# Supplementary Note: Sequential Edits to an Antibody Fv Against a HicB Family Antitoxin

The target was a HicB family antitoxin from Gammaproteobacteria, part of a type II toxin-antitoxin system in which the antitoxin neutralizes a partner toxin; the sequence used may be a single domain of it. The binder was an antibody Fv, made of a VH and a VL chain. No assay was performed: the structures, and every effect on binding, are a model's predictions.

Target sequence: MYFSVGIETPNDDTEAYSLVVPALCIGSYRCYSAADTENDIAAMATEAIQLMLETMKEDGFPVAELRDSGKLTYRQLADYQDCDNWLLLHVDVSAFMN

The site combined a mostly hydrophobic strand (target N85 to H90), a neighboring helix (target E38 to Q50), target Y2 and I7 on other strands, and a positively charged lysine, target K71. Residues are numbered sequentially along each chain, not by an antibody scheme. Each mutant was compared with the reference, the best design up to that point, which at first was the starting design.

Starting design: VH: QVQLVQSGAEVKKPGSSVKVSCKASGGTINEHIVSWVRQAPGQGLEWMGWIVPSSGITNYAQKFQGRVIITADESSNTAYMELNSLKSEDTAVYYCAKDMPPPESGEPYGAGLGLDIWGQGTMVTVSS VL: DIVLTQTPLSLPVSLGDQASISCRSSQSLKDFEGDDSLHWYLQKPGQSPKLLIYKASNRASGVPDRFSGSGSGTDFTLKISRVEAEDLGVYFCSQDVDEDNITFGAGTKLELK

Predicted complex (target, then binder):
Amino acid sequence: MYFSVGIETPNDDTEAYSLVVPALCIGSYRCYSAADTENDIAAMATEAIQLMLETMKEDGFPVAELRDSGKLTYRQLADYQDCDNWLLLHVDVSAFMN
Amino acid sequence: QVQLVQSGAEVKKPGSSVKVSCKASGGTINEHIVSWVRQAPGQGLEWMGWIVPSSGITNYAQKFQGRVIITADESSNTAYMELNSLKSEDTAVYYCAKDMPPPESGEPYGAGLGLDIWGQGTMVTVSS
Amino acid sequence: DIVLTQTPLSLPVSLGDQASISCRSSQSLKDFEGDDSLHWYLQKPGQSPKLLIYKASNRASGVPDRFSGSGSGTDFTLKISRVEAEDLGVYFCSQDVDEDNITFGAGTKLELK
Repeated sequence: MYFSVGIETPNDDTEAYSLVVPALCIGSYRCYSAADTENDIAAMATEAIQLMLETMKEDGFPVAELRDSGKLTYRQLADYQDCDNWLLLHVDVSAFMN
Repeated sequence: QVQLVQSGAEVKKPGSSVKVSCKASGGTINEHIVSWVRQAPGQGLEWMGWIVPSSGITNYAQKFQGRVIITADESSNTAYMELNSLKSEDTAVYYCAKDMPPPESGEPYGAGLGLDIWGQGTMVTVSS
Repeated sequence: DIVLTQTPLSLPVSLGDQASISCRSSQSLKDFEGDDSLHWYLQKPGQSPKLLIYKASNRASGVPDRFSGSGSGTDFTLKISRVEAEDLGVYFCSQDVDEDNITFGAGTKLELK
């Protein structure tokens, strides 16, 4: 499945990139992460997505019904207006389905 | 092995619309990026946009924003491209093509392996 | 838009010749992982394009080893060590660094002298 990852670039070198995965910010679920460098963003987002999918699977959430609306939709929402860049990230969700 | 079969050639008048279909067989395209690429006679390739059929995520080239609508039907394993307000310069062969996704999780877009399967193309002629 | 400039636009050859095709990008094609998001396609007369090389240097399945890709960043080369009749057609480079800015080179026609 492809996931949109919202990225907030830090103001200086001492702050981390802030990461959000809107497709996994549904109901009471929230999927956030951070990365120290731009090169770490994909790895940190992948780990956060996989941990959230594992939690959803344990809760009995229908992971096969997850949908991503795309960055053009998300960046119009107030919750994601601070995201200054977006990544489209492939994650195999088959292991998290029941 | 996946195959992409497109709808037949069409002749259209300026100002009309065309909708081209792209049906997959021998495998599913629902989790893939399906791109639409056109080629005017004697010209190069021009990317129009793509869709992921399972989610409905689309991206469109800036040139086609507002004129192109890319859709998919998961149950029929078919993608569609609709181009509105046709002009003579829209005369081209229109291709659908699917990505070859990365083998591992955590790969960003652009880490893909290109467009590995292409449809046969659909000639659309726009004549005044 | 990222512009890809191919040279030459026409490449006349004899069978058995070595052929070399250049693709230059207006911007770096490095993705977040540091890979070059540049691909090569062959379109034979009357056919759809076929993927030859992905990520600058990787041969697609079933592509003969006489095809090789090289380069990084902004400068890329496709080489054919010994041209065969089945290699004739138009070669395109393409980039997909970003999901909303996919572009192609103008093509290089490989044809008999």

## 1. Mutant VH I33S/S105P

This mutant changed I33 in CDR-H1 and S105 in CDR-H3, and was predicted to bind worse than the reference, which was kept. In the reference, VH I33 lay against target Y2, while VH S105 touched target V91 and its side chain hydrogen-bonded to the backbone of target D92. The mutant gave no pose reliable enough to read. A likely reason is that serine offered Y2 less hydrophobic surface and proline could not replace the serine hydroxyl, but the two effects cannot be separated.

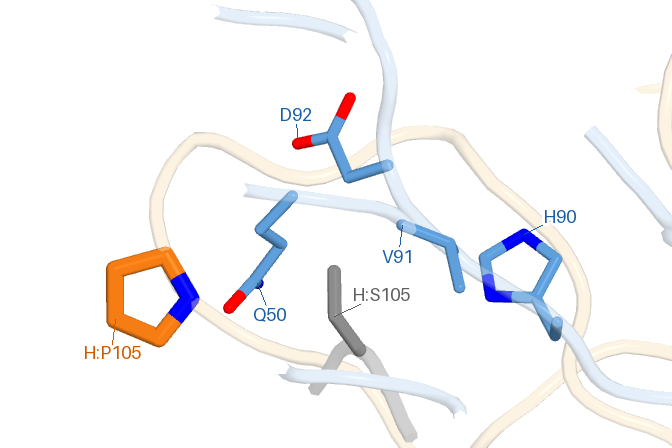
Close-up of VH S105P, laid onto the earlier design's pose, near target Q50, H90, V91 and D92, with the old side chain in gray, the new one in orange and target residues in blue. The close-ups each come from a single predicted structure, whose polar contacts are dashed; only those that persist from model to model count as bonds in the text.

## 2. Mutant VH P103T/VL F32Y

One edit fell in CDR-H3 (P103T) and one in CDR-L1 (F32Y). Together they were predicted to stabilize the complex, and the mutant became the reference. VH position 103 had no steady target contact before or after. VL F32 had rested on target E38 and L87; Y32 kept both, added I7 and I41, and formed a hydrogen bond to target N85 as well as a backbone-to-backbone one with A42. Tyrosine probably suited this mixed surface because it is aromatic yet carries a polar hydroxyl. VH E31 and I57 also gained contacts, with target M1 and S69, so the credit is not VL Y32's alone.

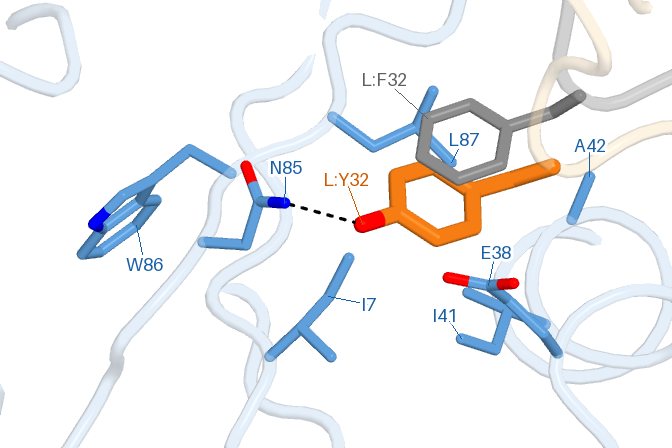
Close-up of VL F32Y with target I7, E38, I41, A42, N85, W86 and L87.

## 3. Mutant VL E99D

This single edit in CDR-L3 shortened an acidic side chain, and predicted binding was essentially unchanged. The reference was retained. VL E99 had formed a salt bridge with target K71, and D99 formed one too. The preserved negative charge plausibly explains the neutral result.

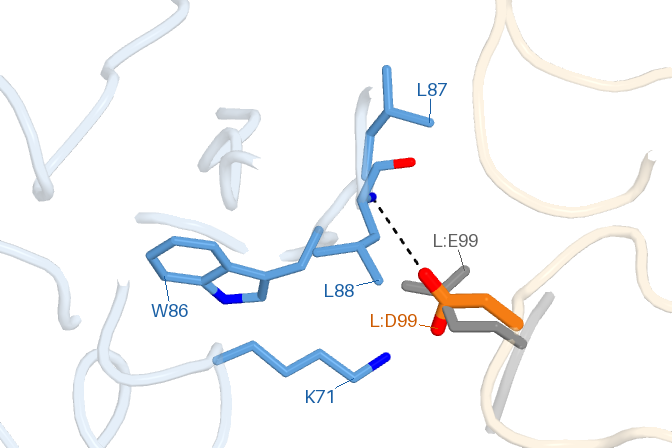
Close-up of VL E99D with target K71, W86, L87 and L88.

## 4. Mutant VH W50N/VL G34S

With W50N in CDR-H2 and G34S in CDR-L1, the complex was predicted to be destabilized, and the reference stood. VH W50 had covered target L88, whereas VL G34 only grazed target N39. No dependable pose was obtained for the mutant. Asparagine is smaller and more polar than tryptophan, so a loss of hydrophobic cover over L88 is the likelier cause, although G34S was not tested separately.

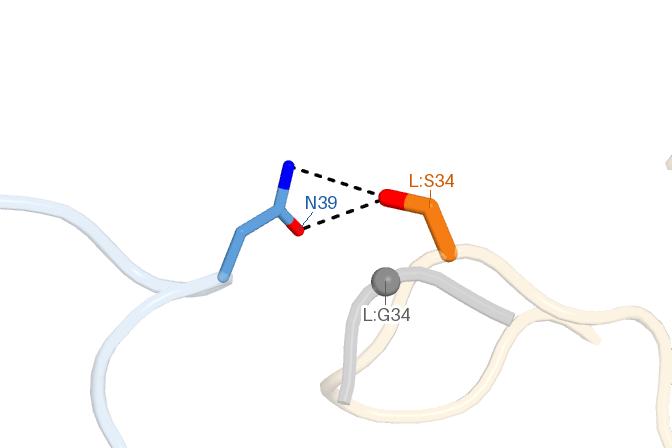
Close-up of VL G34S with target N39.

## 5. Mutant VH I57R/VL Y32S

These edits, in CDR-H2 and CDR-L1, were computed to be strongly unfavorable together, and the mutant was set aside. VH I57 had sat against target D68, S69 and G70; VL Y32 had held the contacts described for mutant 2. The model produced no pose that could be trusted. Serine lacks the aromatic ring that had covered the hydrophobic patch, which may account for part of the loss, but the share due to I57R is unknown.

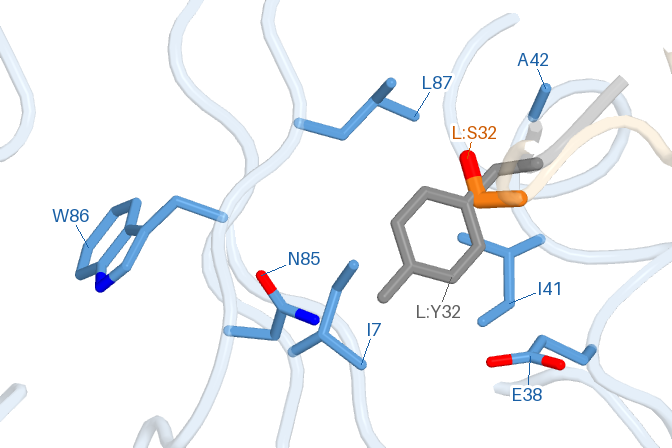
Close-up of VL Y32S, laid onto the earlier design's pose, with target I7, E38, I41, A42, N85, W86 and L87.

## 6. Mutant VL E99V

Position 99 of CDR-L3 was edited alone, this time to valine, and predicted binding was weaker. The reference did not change. The salt bridge between VL E99 and target K71 disappeared, and V99 made no steady contact. The whole pose also shifted: VH E31, P108 and Y109 lost contacts with target M1, T46 and H90, while VH P102 gained one with H90. Valine carries no charge to pair with the lysine, which fits the result.

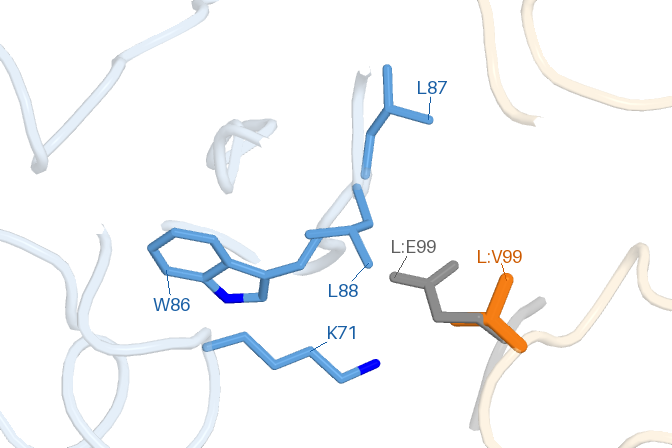
Close-up of VL E99V with target K71, W86, L87 and L88.

## 7. Mutant VH Y109H/VL Y32S/D100E

Combining one CDR-H3 edit with two in the VL, in CDR-L1 and CDR-L3, was predicted to give worse binding, and the reference remained in place. VH Y109 had contacted target Y2 and H90 and shared a backbone-to-backbone hydrogen bond with H90. VL Y32 had spanned the hydrophobic patch, and VL D100 had paired with target K71. The mutant's pose was too uncertain to interpret. The loss of two tyrosines' contact surface is a reasonable suspect, since D100E at least preserved charge.

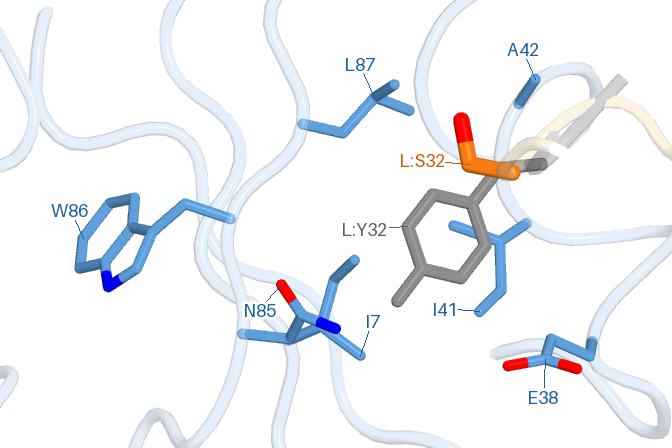
Close-up of VL Y32S, laid onto the earlier design's pose, with target I7, E38, I41, A42, N85, W86 and L87.

## 8. Mutant VL Y32N/G34W

Both edits lay in CDR-L1, and the pair was predicted to bind far worse than the reference, which was kept. VL Y32 was a central contact; VL G34 had only slight contact with target N39. Again no reliable pose emerged. Asparagine is polar but has no aromatic ring, so it could not replace tyrosine's hydrophobic cover. The much larger tryptophan may have added to the damage.

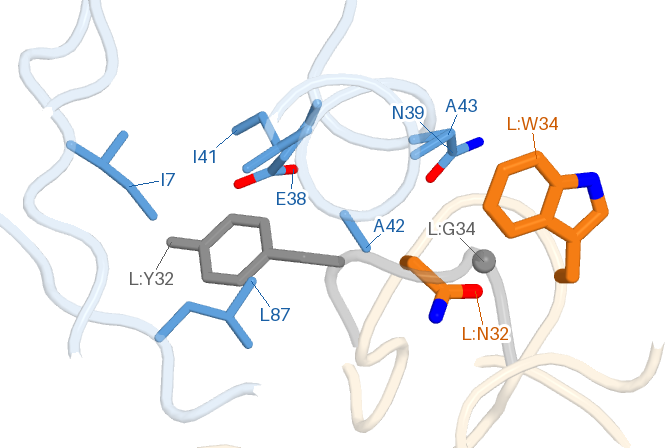
Close-up of VL Y32N/G34W, laid onto the earlier design's pose, with target I7, E38, N39, I41, A42, A43 and L87.

## 9. Mutant VH I33L/P101E/G110S

Three VH edits, one in CDR-H1 and two in CDR-H3, were together computed to be favorable, and this mutant became the new reference. VH L33 still lay against target Y2, as I33 had. Position 101 had no steady contact in either form. VH G110 had lightly touched target L88 and L89, and S110 extended that light contact to A42 and L87. The contacts changed too little to explain the gain or to assign it to one edit.

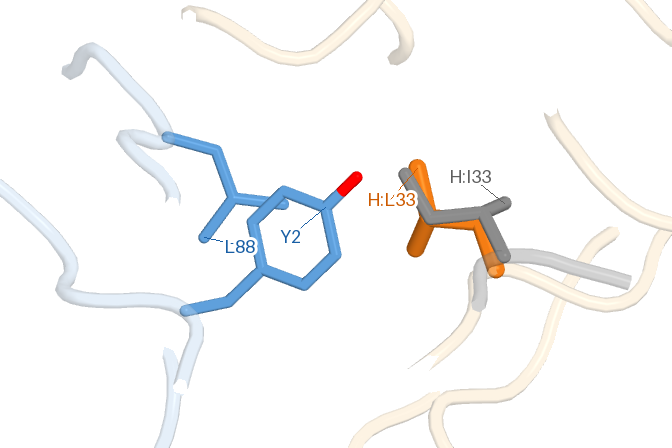
Close-up of VH I33L with target Y2 and L88.

## 10. Mutant VH I57M/E101D/VL Y32S

Edits in CDR-H2, CDR-H3 and CDR-L1 were combined here, and predicted binding weakened, leaving the reference as it was. VH M57 kept target G70, exchanged S69 for D68 and reached L88, and position 101 stayed out of contact. VL S32 retained only faint contact around the patch and lost the hydrogen bond to target N85. VH P102, VH P108 and VL E33 gained contacts with target H90, A42 and L87, yet the outcome was still worse. The small serine's lost surface is the most plausible explanation.

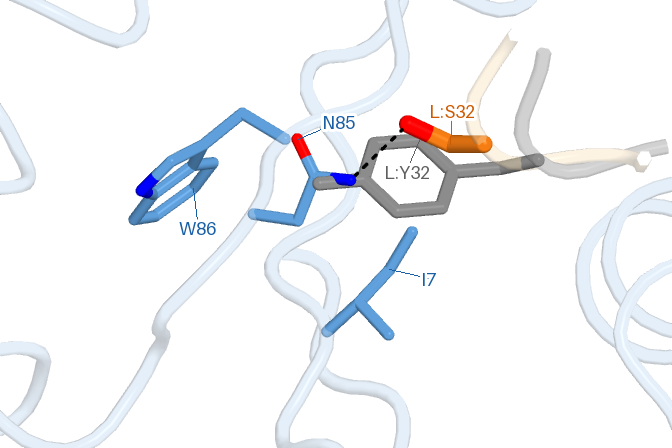
Close-up of VL Y32S, with the old binder laid onto the new pose, near target I7, N85 and W86.

## 11. Mutant VH L33F/S55L/VL E99R

The edits in CDR-H1, CDR-H2 and CDR-L3 were together predicted to destabilize the complex severely, so the reference was unchanged. VH L33 had lain against target Y2, VH S55 had brushed D68, and VL E99 had by then only light contact with K71, L87 and L88. No confident structure was available for the mutant. Arginine would place a positive charge near the positive K71, a probable source of repulsion, but the other two edits may have contributed.

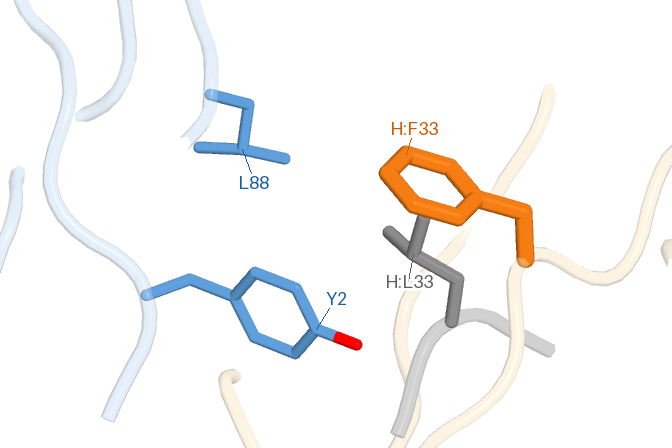
Close-up of VH L33F with target Y2 and L88.

## 12. Mutant VH S110E/VL E99D

This mutant paired a CDR-H3 edit with a CDR-L3 edit. The pair was predicted to bind better and was carried forward as the reference. VH E110 made firmer contact with target L87 than S110 had, and VL D99 formed a salt bridge with K71 where E99 had only touched it. VH Y109 gained a hydrogen bond to target Y2, while VL Y32 lost its bond to N85. Restored charge pairing with K71 may have helped, but the gain cannot be divided between the edits.

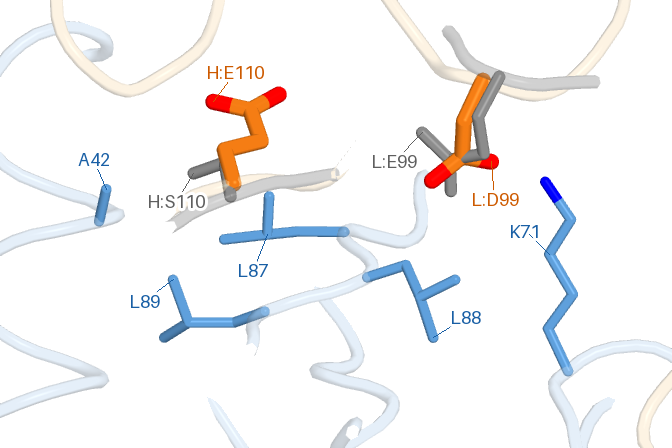
Close-up of VH S110E and VL E99D with target A42, K71, L87, L88 and L89.

## 13. Mutant VH S54V/D99V

With S54V in CDR-H2 and D99V in CDR-H3, the mutant was computed to be unfavorable, and the reference was retained. VH position 54 touched nothing steadily in either form. VH D99 had made slight contact with target Y2, which V99 lost, and VH A111 also moved off Y2. Replacing a charged side chain with a hydrophobic one may have disturbed the loop, but the contacts explain the result only in part.

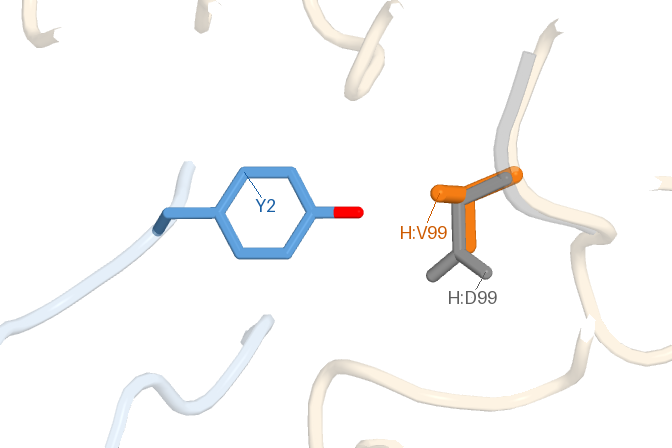
Close-up of VH D99V with target Y2.

## 14. Mutant VH E110S/D116A

Both edits were in CDR-H3, and the mutant was predicted to bind worse, so it was not adopted. VH S110 returned to light contact with target A42, L87, L88 and L89 in place of E110's firmer hold on L87. VH position 116 had no steady contact before or after. VL Y32 regained its hydrogen bond to N85, but VH A111 lost Y2. Serine's smaller size probably reduced contact with L87, though an indirect effect of D116A cannot be excluded.

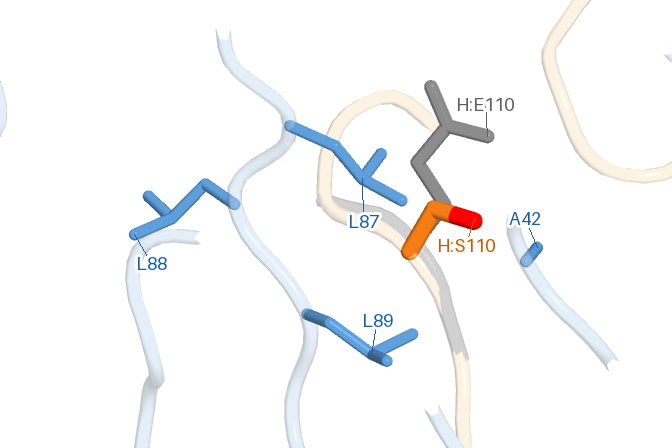
Close-up of VH E110S with target A42, L87, L88 and L89.

## 15. Mutant VL E33N

This single CDR-L1 edit was predicted to stabilize the complex, and the mutant became the reference. Both VL E33 and N33 rested on target A42. Elsewhere, VH E110 gained contact with A42 while VH L33 lost Y2. An uncharged side chain may suit the small, nonpolar alanine better, but the contacts alone hardly account for the gain.

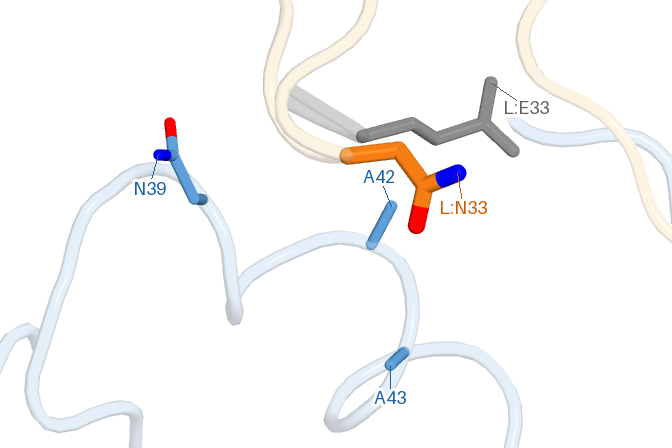
Close-up of VL E33N with target N39, A42 and A43.

## Overall result

Mutant 15 was the best design overall, and its predicted binding was far stronger than that of the starting design.

Final design: VH: QVQLVQSGAEVKKPGSSVKVSCKASGGTINEHLVSWVRQAPGQGLEWMGWIVPSSGITNYAQKFQGRVIITADESSNTAYMELNSLKSEDTAVYYCAKDMEPTESGEPYEAGLGLDIWGQGTMVTVSS VL: DIVLTQTPLSLPVSLGDQASISCRSSQSLKDYNGDDSLHWYLQKPGQSPKLLIYKASNRASGVPDRFSGSGSGTDFTLKISRVEAEDLGVYFCSQDVDDDNITFGAGTKLELK

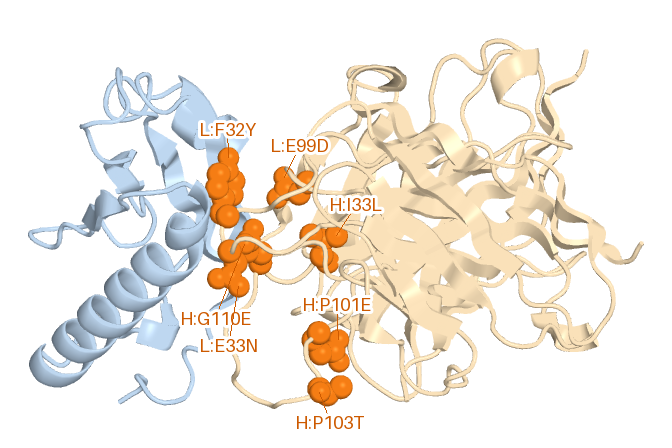
The whole final complex, with the target in pale blue, the binder in pale orange, and side chains that differ from the start shown as orange spheres.

## What this target wants from a binder

The predictions favored an aromatic, partly polar side chain at VL 32, over target I7, I41 and L87. Tyrosine arrived in a favorable pair, and every replacement by serine or asparagine scored worse, though always alongside other edits.

Near target K71, they favored acidic side chains at VL 99 and 100. At 99, aspartate and glutamate were equivalent when tested alone and valine was worse; arginine appeared only in a severely unfavorable combination. Position 100 was never tested alone.

On the VH, the final model kept W50 over target L88, V52 on Y2, and I57 beside S69 and G70. Asparagine at 50, and arginine or methionine at 57, appeared only in unfavorable combinations. At VH 33, isoleucine and leucine were both accepted, while serine and phenylalanine occurred in losing mutants; its contact with Y2 was absent from the final model, so its role is less certain.

In CDR-H3, Y109 contacted target Y2 and H90, and backbone hydrogen bonds from Y109 and A111 joined the target strand at H90 and L88. Glutamate at 110 was favored over serine, with companion edits present each time. At VL 33, neutral asparagine was preferred to glutamate in a clean single comparison.

The predictions therefore advise against shrinking the aromatic residue at VL 32, removing the negative charge facing K71, or placing a positive charge there.